The target was a helix-turn-helix transcriptional regulator from the Terrabacteria group.

Target sequence: MLDLLANKWSALAIGALEDGPQRFGQLRRRLEGVSPKVLSQTLRRLEDHGMLTRTVYAEVPPRVEYELTDLGHSASVPLKDLRNWVEENVPRH

Starting nanobody binder, numbered sequentially along the chain: EVQLVESGGGVVQPGGSLRLSCAASGFSVEDHFLYWYRQAAGIERELIAAIDPGDRTLYVDSVKGRFTISRDNSENTMYLQMNSLRAEDTGLYYCATVEFISAFTERMYWGQGTLVTVSS

Co-folded model of the target and the binder:
Amino acid sequence: MLDLLANKWSALAIGALEDGPQRFGQLRRRLEGVSPKVLSQTLRRLEDHGMLTRTVYAEVPPRVEYELTDLGHSASVPLKDLRNWVEENVPRH
Amino acid sequence: EVQLVESGGGVVQPGGSLRLSCAASGFSVEDHFLYWYRQAAGIERELIAAIDPGDRTLYVDSVKGRFTISRDNSENTMYLQMNSLRAEDTGLYYCATVEFISAFTERMYWGQGTLVTVSS
């Protein structure tokens, strides 16, 4: 769990999902620089650890949405605090 | 220019097997959502199998346990292994991929289809 949450893309994905369900394309745009493979792997790991659910709607193309679970929302609080601490205390490069 | 070319369709007896191929060009199969659709006569295309860039797969109930989607990144090709074929599996089989244009806009690219006929 800690290795998962310390991952940059995991933390950013949880943050992006705080506002509600997001589609893969929405997450791609919000997580600048992430590849589709890395994003898919990150979302799969978060799902496997109970942090989010994945819903597939049978459309053309299929619409896939991701949404935080209660556990995922609870984890977003300490991650937000860490992000705020970094922004206040660590110079940007 | 995204292109998808299906092959491997043919006539097979019930209980038989076929392996469909989908050769891709203009994009990498490793980085894309990939789909197989099936269209029987008089029916709209239906999704039957999917694989995402992270290798998570999805199958509709009617093919689960009988069909296997896979990809070979070195050949830039997707496959559908079809076992225990039934007459109801007869139809045109399309491979497809999607390009994410914007947050809410997606473009599908389709192959031309390969015909599978299951008959005694």

All the structures described here, like all the gains, losses and neutral effects, were computed rather than measured.

The first variant changed Pro53 to His in the binder's CDR2, and predicted affinity fell sharply against the starting design. The proline had rested against Pro36, Lys37 and Ser40 on a target helix, whereas the histidine variant could not be placed reliably on the target. A larger, polar ring may have fitted poorly there, and the loop also lost proline's backbone constraint.

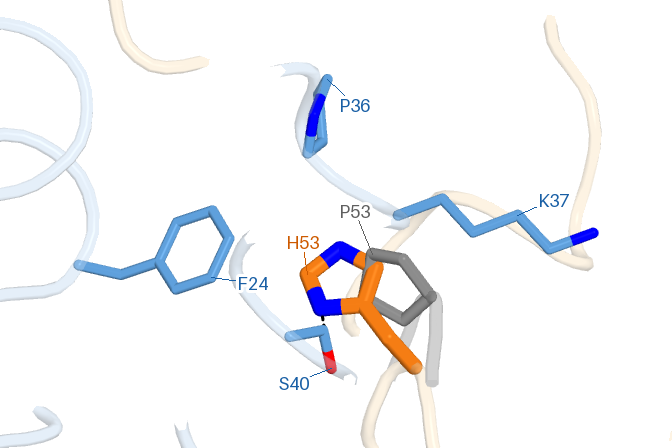
Binder Pro53 to His, with the old side chain in gray, the new one in orange, and target Phe24, Pro36, Lys37 and Ser40 in blue. Throughout, dashed lines are the polar contacts of just the one model drawn; some don't hold up in repeat predictions, and the text doesn't count them.

Swapping Phe33 to Tyr in CDR1 also brought a large predicted loss. Phe33 had lain against the target's Phe24, and with tyrosine no dependable binding arrangement emerged. Since the swap added only a hydroxyl, this aromatic contact probably offered too little room, or no suitable partner, for a polar group.

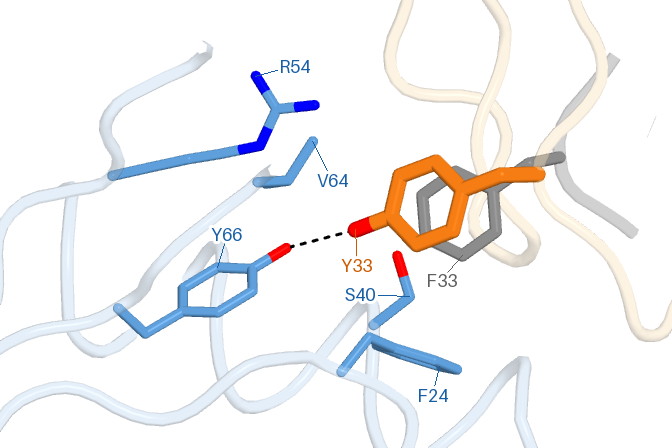
Binder Phe33 to Tyr, with target Phe24, Ser40, Arg54, Val64 and Tyr66.

The same chemical change in CDR3, Phe104 to Tyr, left predicted affinity about level. Either ring lay against target Gln26, although the binder's framework residue Leu47 lost its contact with target Pro62. The hydroxyl seemed to be tolerated here without adding anything, and the swap was not kept.

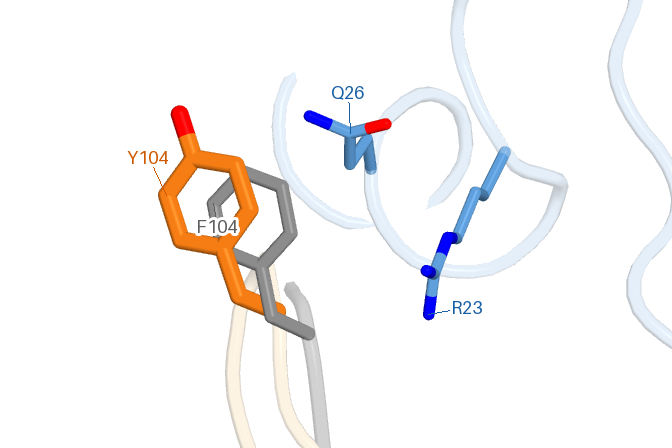
Binder Phe104 to Tyr, beside target Arg23 and Gln26.

A variant combining Arg56 to Ser in CDR2 with Phe100 to Asp in CDR3 came out roughly even with the starting design in the prediction. Arg56 had formed a salt bridge to target Glu47 while sitting near the like charges of target Arg44 and Arg54, which serine only grazed. Asp100 exchanged the phenylalanine's contacts with target Phe24 and Gly25 for a salt bridge to target Arg29. Elsewhere, the binder gained hydrogen bonds to target Ser40 and Arg29, but its Glu30 lost target Lys37 and its Leu47 lost target Pro62. These changes may have cancelled out, and neither swap was retained.

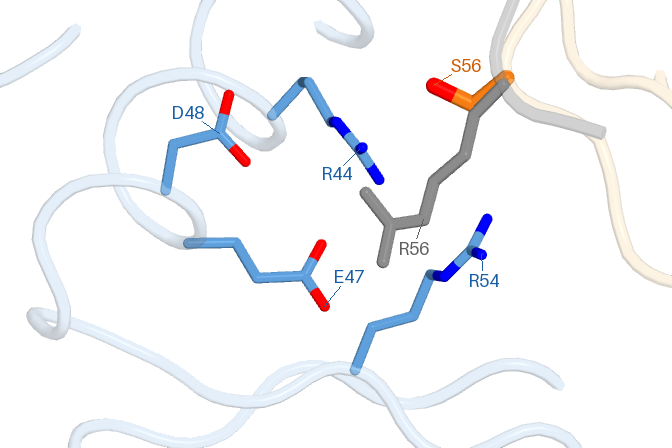
Binder Arg56 to Ser, with target Arg44, Glu47, Asp48 and Arg54.

With Pro53 to Gln, the binder came out far behind in the prediction. The proline's fit against target Pro36, Lys37 and Ser40 again gave way to an uncertain placement. A flexible side chain had served no better than histidine, which suggested that the site depended on proline's compact shape or rigidity.

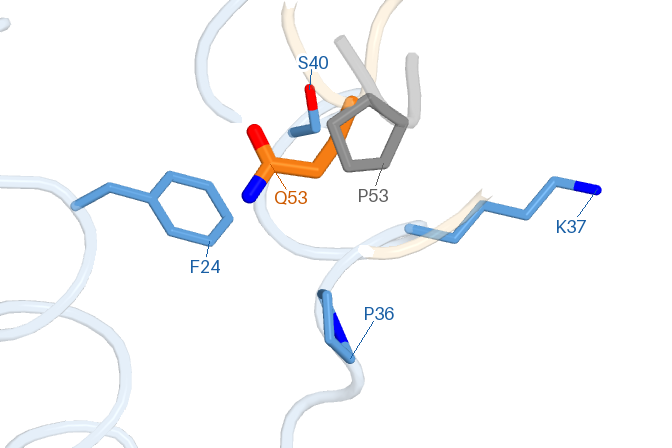
Binder Pro53 to Gln, near target Phe24, Pro36, Lys37 and Ser40.

Pairing Tyr35 to Phe in CDR1 with Phe100 to Leu in CDR3 lowered predicted affinity. Tyr35 had contacted target Pro62, and Phe100 had covered target Phe24 and Gly25, but the new complex was too uncertain for its contacts to be read. The missing hydroxyl, the missing aromatic ring or both could have been responsible.

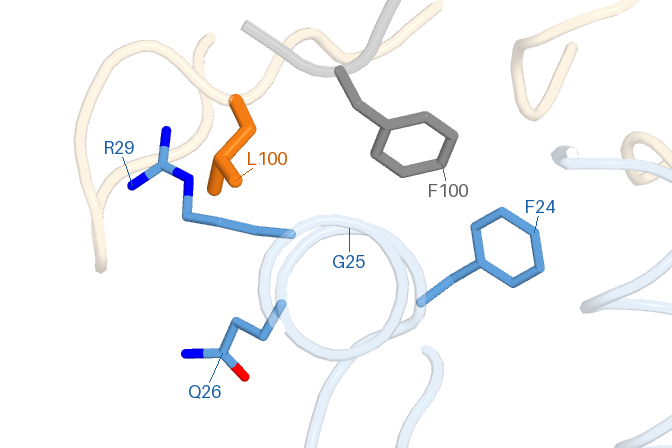
Binder Phe100 to Leu, with target Phe24, Gly25, Gln26 and Arg29.

Asp31 to Trp in CDR1, made together with Leu58 to Met in CDR2, gave a predicted loss. Asp31 had only skirted target Pro36 and Lys37, while Leu58 had sat against Val56 on a target strand. The variant had no well-defined position on the target, so the effect of a bulky ring at the rim could not be separated from that of a more flexible chain at position 58.

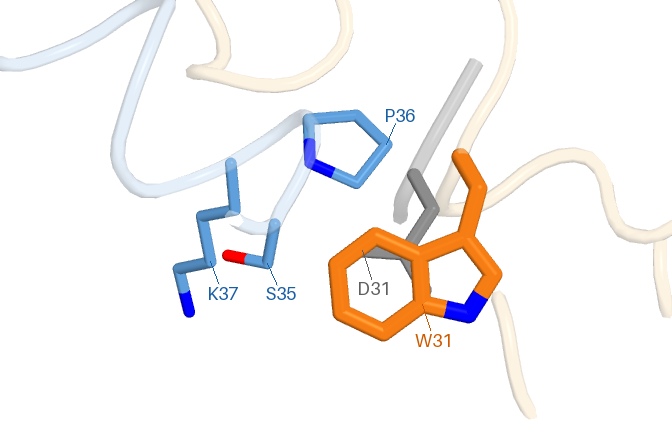
Binder Asp31 to Trp, alongside target Ser35, Pro36 and Lys37.

Changing Ala103 to Pro in CDR3 made no appreciable difference to predicted affinity. Proline preserved the contact with target Gln26 and also reached target Arg29. Simply touching that arginine with a nonpolar group apparently offered little, and the starting design remained the current lead.

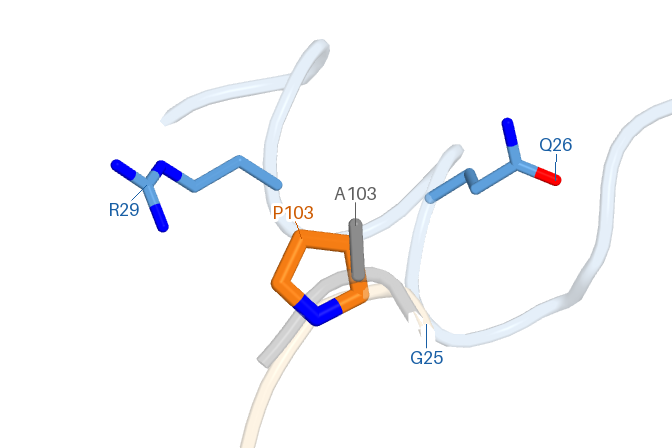
Binder Ala103 to Pro, with target Gly25, Gln26 and Arg29.

When the swap was instead Ala103 to Asp, predicted affinity rose. Aspartate stayed against target Gln26 and added a salt bridge to target Arg29, while binder Glu30 lost its close packing with target Lys37 but kept their salt bridge. Given the neutral result with proline, the complementary charge was the likely source of the gain. This variant became the current lead.

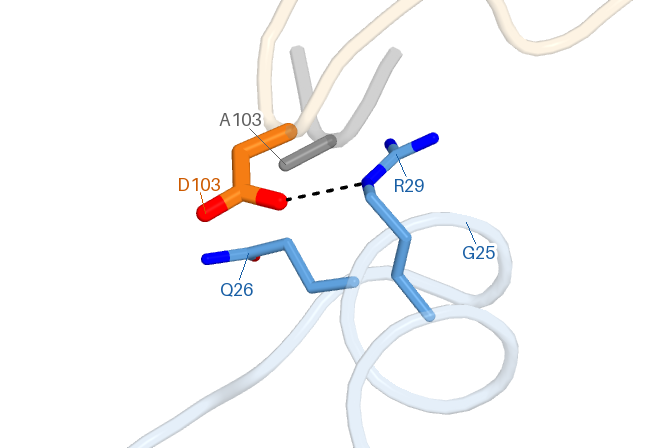
Binder Ala103 to Asp, with target Gly25, Gln26 and Arg29.

On that background, Gly54 to Ala in CDR2 was neutral in the prediction. Glycine had made a backbone hydrogen bond to target Ser40, whereas alanine made one to target Arg44 and nestled against Ser40, Gln41 and Arg44 on the same helix. Binder Tyr37 gained a hydrogen bond to the backbone of target Glu59, and binder Glu30 and Leu47 settled against target Lys37 and Ala58, respectively, while binder Val98 left target Pro61. The broader contact brought no evident benefit, and the current lead was unchanged.

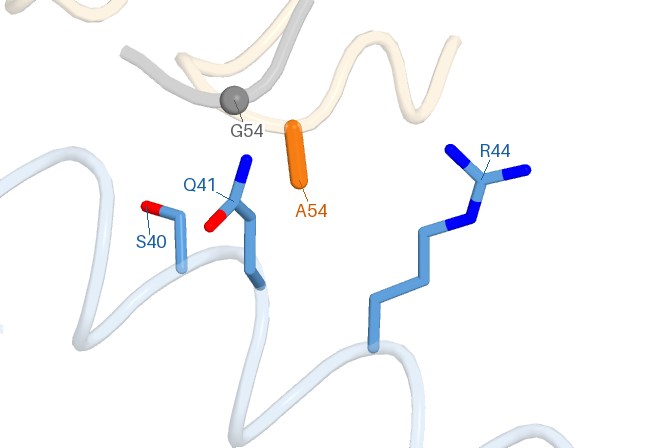
Binder Gly54 to Ala, beside target Ser40, Gln41 and Arg44.

The swap of Val98 to Ile in CDR3 came out behind the current lead in the prediction. Both side chains met target Pro61, so the contacts did not explain the loss.

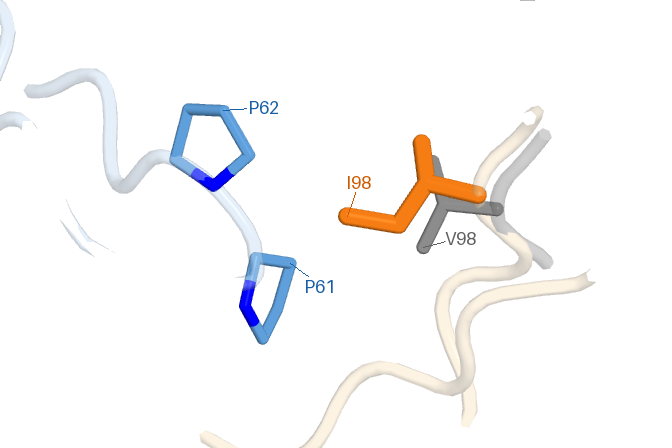
Binder Val98 to Ile, with target Pro61 and Pro62.

After Ser102 to Gly in CDR3, predicted affinity stayed much the same. Neither residue did more than brush target Arg29, although binder Phe104 picked up a contact with target Arg23. The serine side chain appeared to contribute little, and the swap was not carried forward.

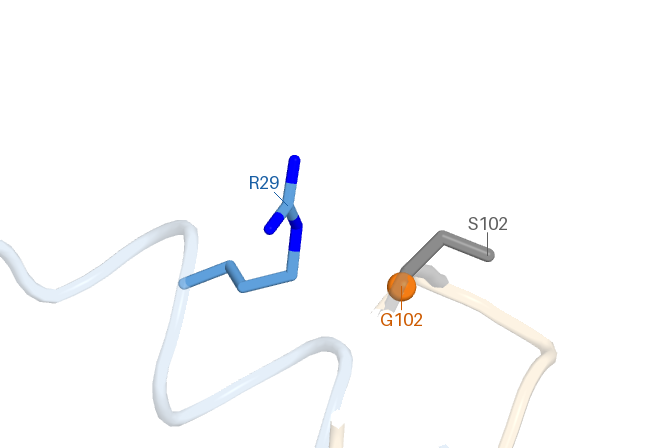
Binder Ser102 to Gly, near target Arg29.

Combining Glu30 to Ser in CDR1 with Asp103 to Ala in CDR3 produced a predicted loss. Ser30 had no lasting contact in place of the salt bridge to target Lys37, and Ala103 kept target Gln26 but gave up the bridge to Arg29. Undoing the earlier gain at position 103 could have been enough to cause the decline, so the separate cost of losing Glu30 remained unknown.

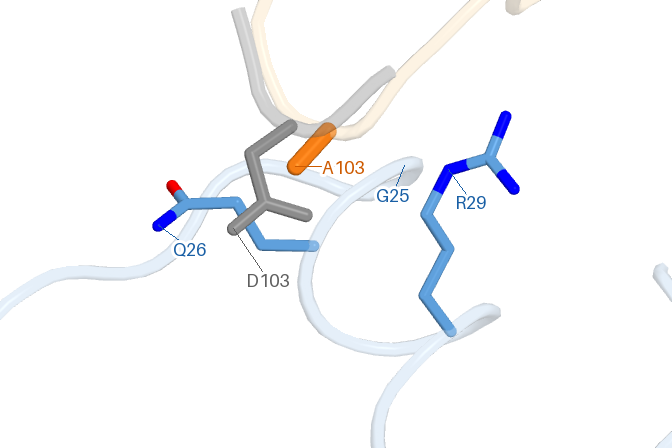
Binder Asp103 to Ala, with target Gly25, Gln26 and Arg29.

The single swap Arg56 to Val in CDR2 made predicted affinity fall. Valine removed a positive charge from beside target Arg44 and Arg54 and still touched Arg44, but it lost the packing with Arg54 and the salt bridge to target Glu47. In this background, those losses seemingly outweighed both the reduced repulsion and a new hydrogen bond from binder Tyr37 to the backbone of target Glu59.

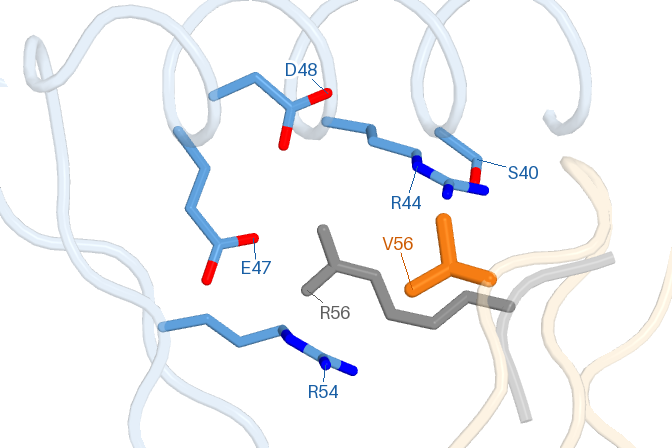
Binder Arg56 to Val, among target Ser40, Arg44, Glu47, Asp48 and Arg54.

A variant carrying both Gly54 to Ala and Leu58 to Trp in CDR2 came out ahead in the prediction. Tryptophan kept the leucine's contact with target Val56 and extended to target Ala58, laying a broad ring over small nonpolar side chains. Ala54 again fitted against target Ser40, Gln41 and Arg44, with the same backbone hydrogen bond and surrounding shifts as before. Because Ala54 alone had been neutral, the gain probably came from the tryptophan, either by itself or in concert with the alanine. Both swaps joined Asp103 in the current lead.

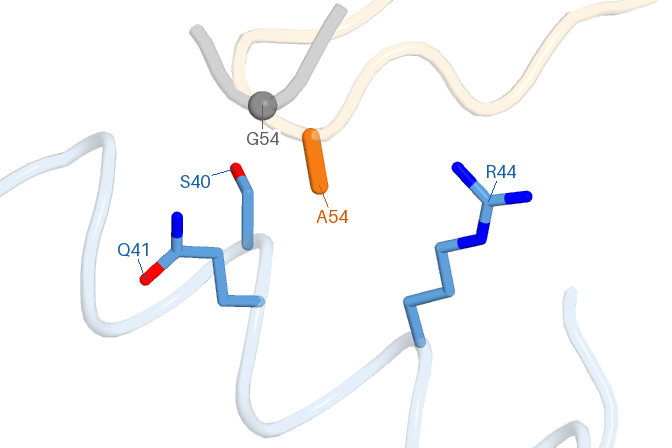
Binder Gly54 to Ala, with target Ser40, Gln41 and Arg44.

Pro53 to Thr in CDR2, accompanied by Ser102 to His in CDR3, caused a steep fall in predicted affinity. Threonine replaced the proline's packing with hydrogen bonds to target Ser40 and the backbone of target Pro36, while His102 lost even the serine's glancing contact with target Arg29. Binder Phe33 gained target Val64, but binder Leu47, Asp103 and Phe104 drew away from target Pro62, Gln26 and Arg23, respectively. The swaps were not separated, although the earlier results at position 53 made loss of the proline the likelier cause.

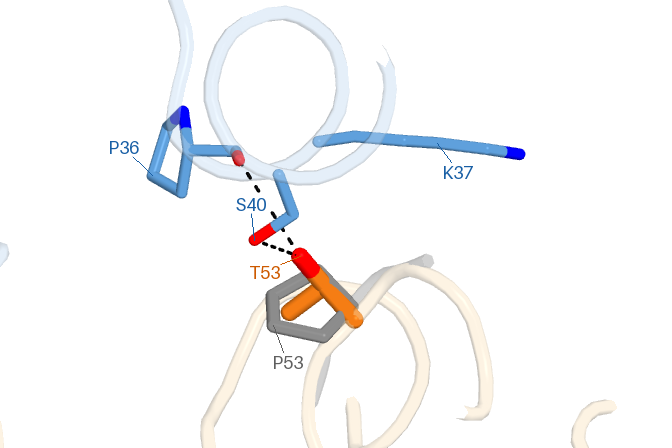
Binder Pro53 to Thr, beside target Pro36, Lys37 and Ser40.

Together, Trp58 to Tyr in CDR2 and Phe104 to Arg in CDR3 put the binder behind the current lead in the prediction. The smaller Tyr58 reached target Val56 but no longer Ala58. Phe104 had rested against target Arg23 and Gln26, whereas Arg104 made only marginal contact with Arg23, whose charge it shared. Both sites lost packing, and either could have accounted for the result.

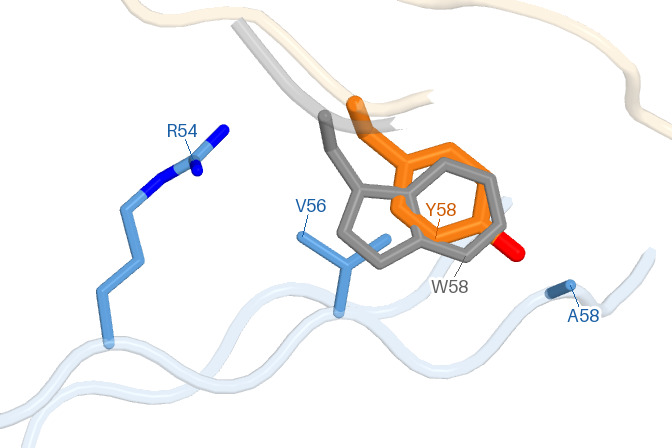
Binder Trp58 to Tyr, with target Arg54, Val56 and Ala58.

Making Arg56 to Val in CDR2 alongside Asp103 to Ala in CDR3 yielded a predicted gain, and this variant became the current lead. Binder Val56 gave up salt bridges to target Glu47 and Asp48, but now lay against both target Arg44 and Arg54 without a repelling charge, and binder Asp52 formed a salt bridge to Arg54. Ala103 lost the bridge to target Arg29 but stayed against target Gln26, with which it made a hydrogen bond between backbones.

Valine at 56 and alanine at 103 had each been the less favored residue in earlier comparisons. With Ala54 and Trp58 now present, CDR2 may have sat so that removing the arginine let Asp52 pair with the target. No variant isolated either swap in this background, however, so the gain belonged to the pair.

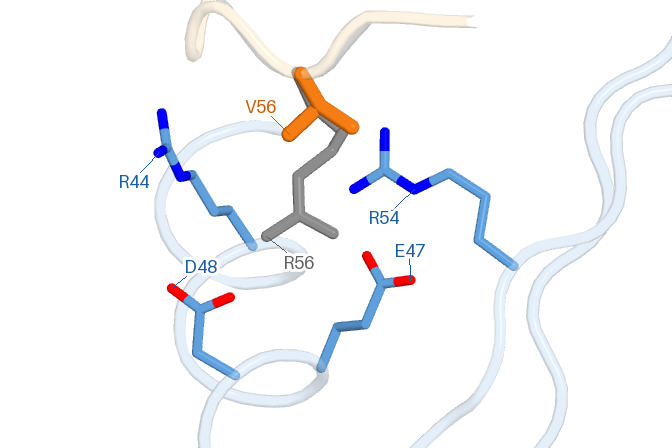
Binder Arg56 to Val, with target Arg44, Glu47, Asp48 and Arg54.

Changing Phe33 to Ile in CDR1 led to a large predicted loss. Isoleucine still touched target Phe24, and binder Asp31, Pro53 and Val98 gained contacts with target Pro36, Phe24 and Pro62, respectively. However, binder Glu30 lost both its packing and its salt bridge with target Lys37, and binder Leu47 parted from target Pro62. A branched side chain apparently could not replace the flat ring without shifting the wider interface, and the swap was discarded.

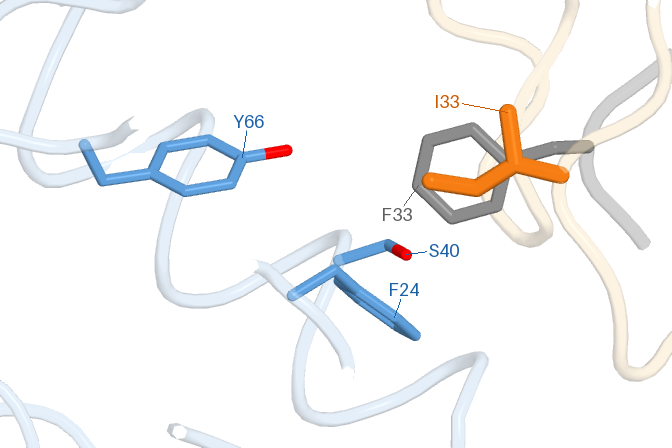
Binder Phe33 to Ile, near target Phe24, Ser40 and Tyr66.

The best design overall carried Gly54 to Ala, Arg56 to Val and Leu58 to Trp, all in CDR2, with position 103 back at its original alanine. It came out far ahead of the starting design in the prediction, and its interface was modelled with confidence.

Final binder sequence: EVQLVESGGGVVQPGGSLRLSCAASGFSVEDHFLYWYRQAAGIERELIAAIDPADVTWYVDSVKGRFTISRDNSENTMYLQMNSLRAEDTGLYYCATVEFISAFTERMYWGQGTLVTVSS

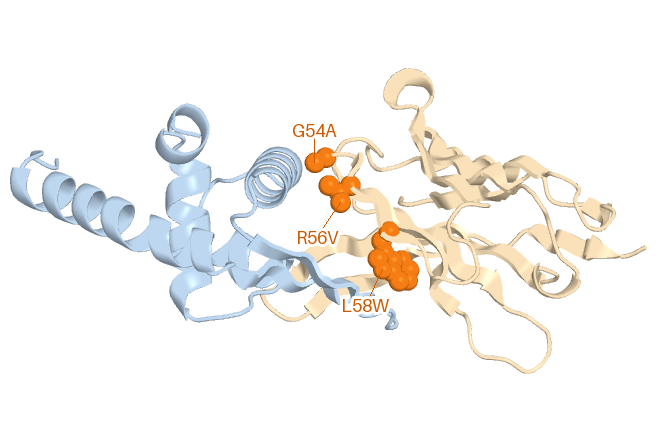
The whole final complex, with the target in pale blue, the binder in pale orange and the side chains that differ from the start as orange spheres.

Taken together, the predictions favored a binder that kept Pro53 against the target helix bearing Pro36, Lys37 and Ser40, and an unsubstituted phenyl ring at position 33 against target Phe24. In the rest of CDR2 they favored a combination: a small alanine at 54 against the same helix, a broad aromatic at 58 across target Val56 and Ala58, and an uncharged valine at 56 beside target Arg44 and Arg54, with binder Asp52 supplying a countercharge. Positions 56 and 103 depended on context. Arginine and aspartate were preferred there before Ala54 and Trp58 were introduced, and the pair of valine and alanine afterwards.

Around these positions, the best model paired the binder's acidic Glu30 and Glu106 with target Lys37 and Arg23, placed Phe100 on target Phe24, and set Phe104 against target Arg23 and Gln26. The binder's aromatic and nonpolar Tyr35, Tyr37, Leu47, Met108 and Trp110 lined the target loop from Ala58 to Pro62, although their individual contributions were not tested. The predictions argued most strongly against replacing Pro53, even with a residue that added hydrogen bonds, and against giving Phe33 a hydroxyl or exchanging its ring for a branched chain. They also disfavored enlarging binder Val98 to isoleucine and, on the evidence of a paired swap only, shrinking Trp58 while placing a positive charge at position 104.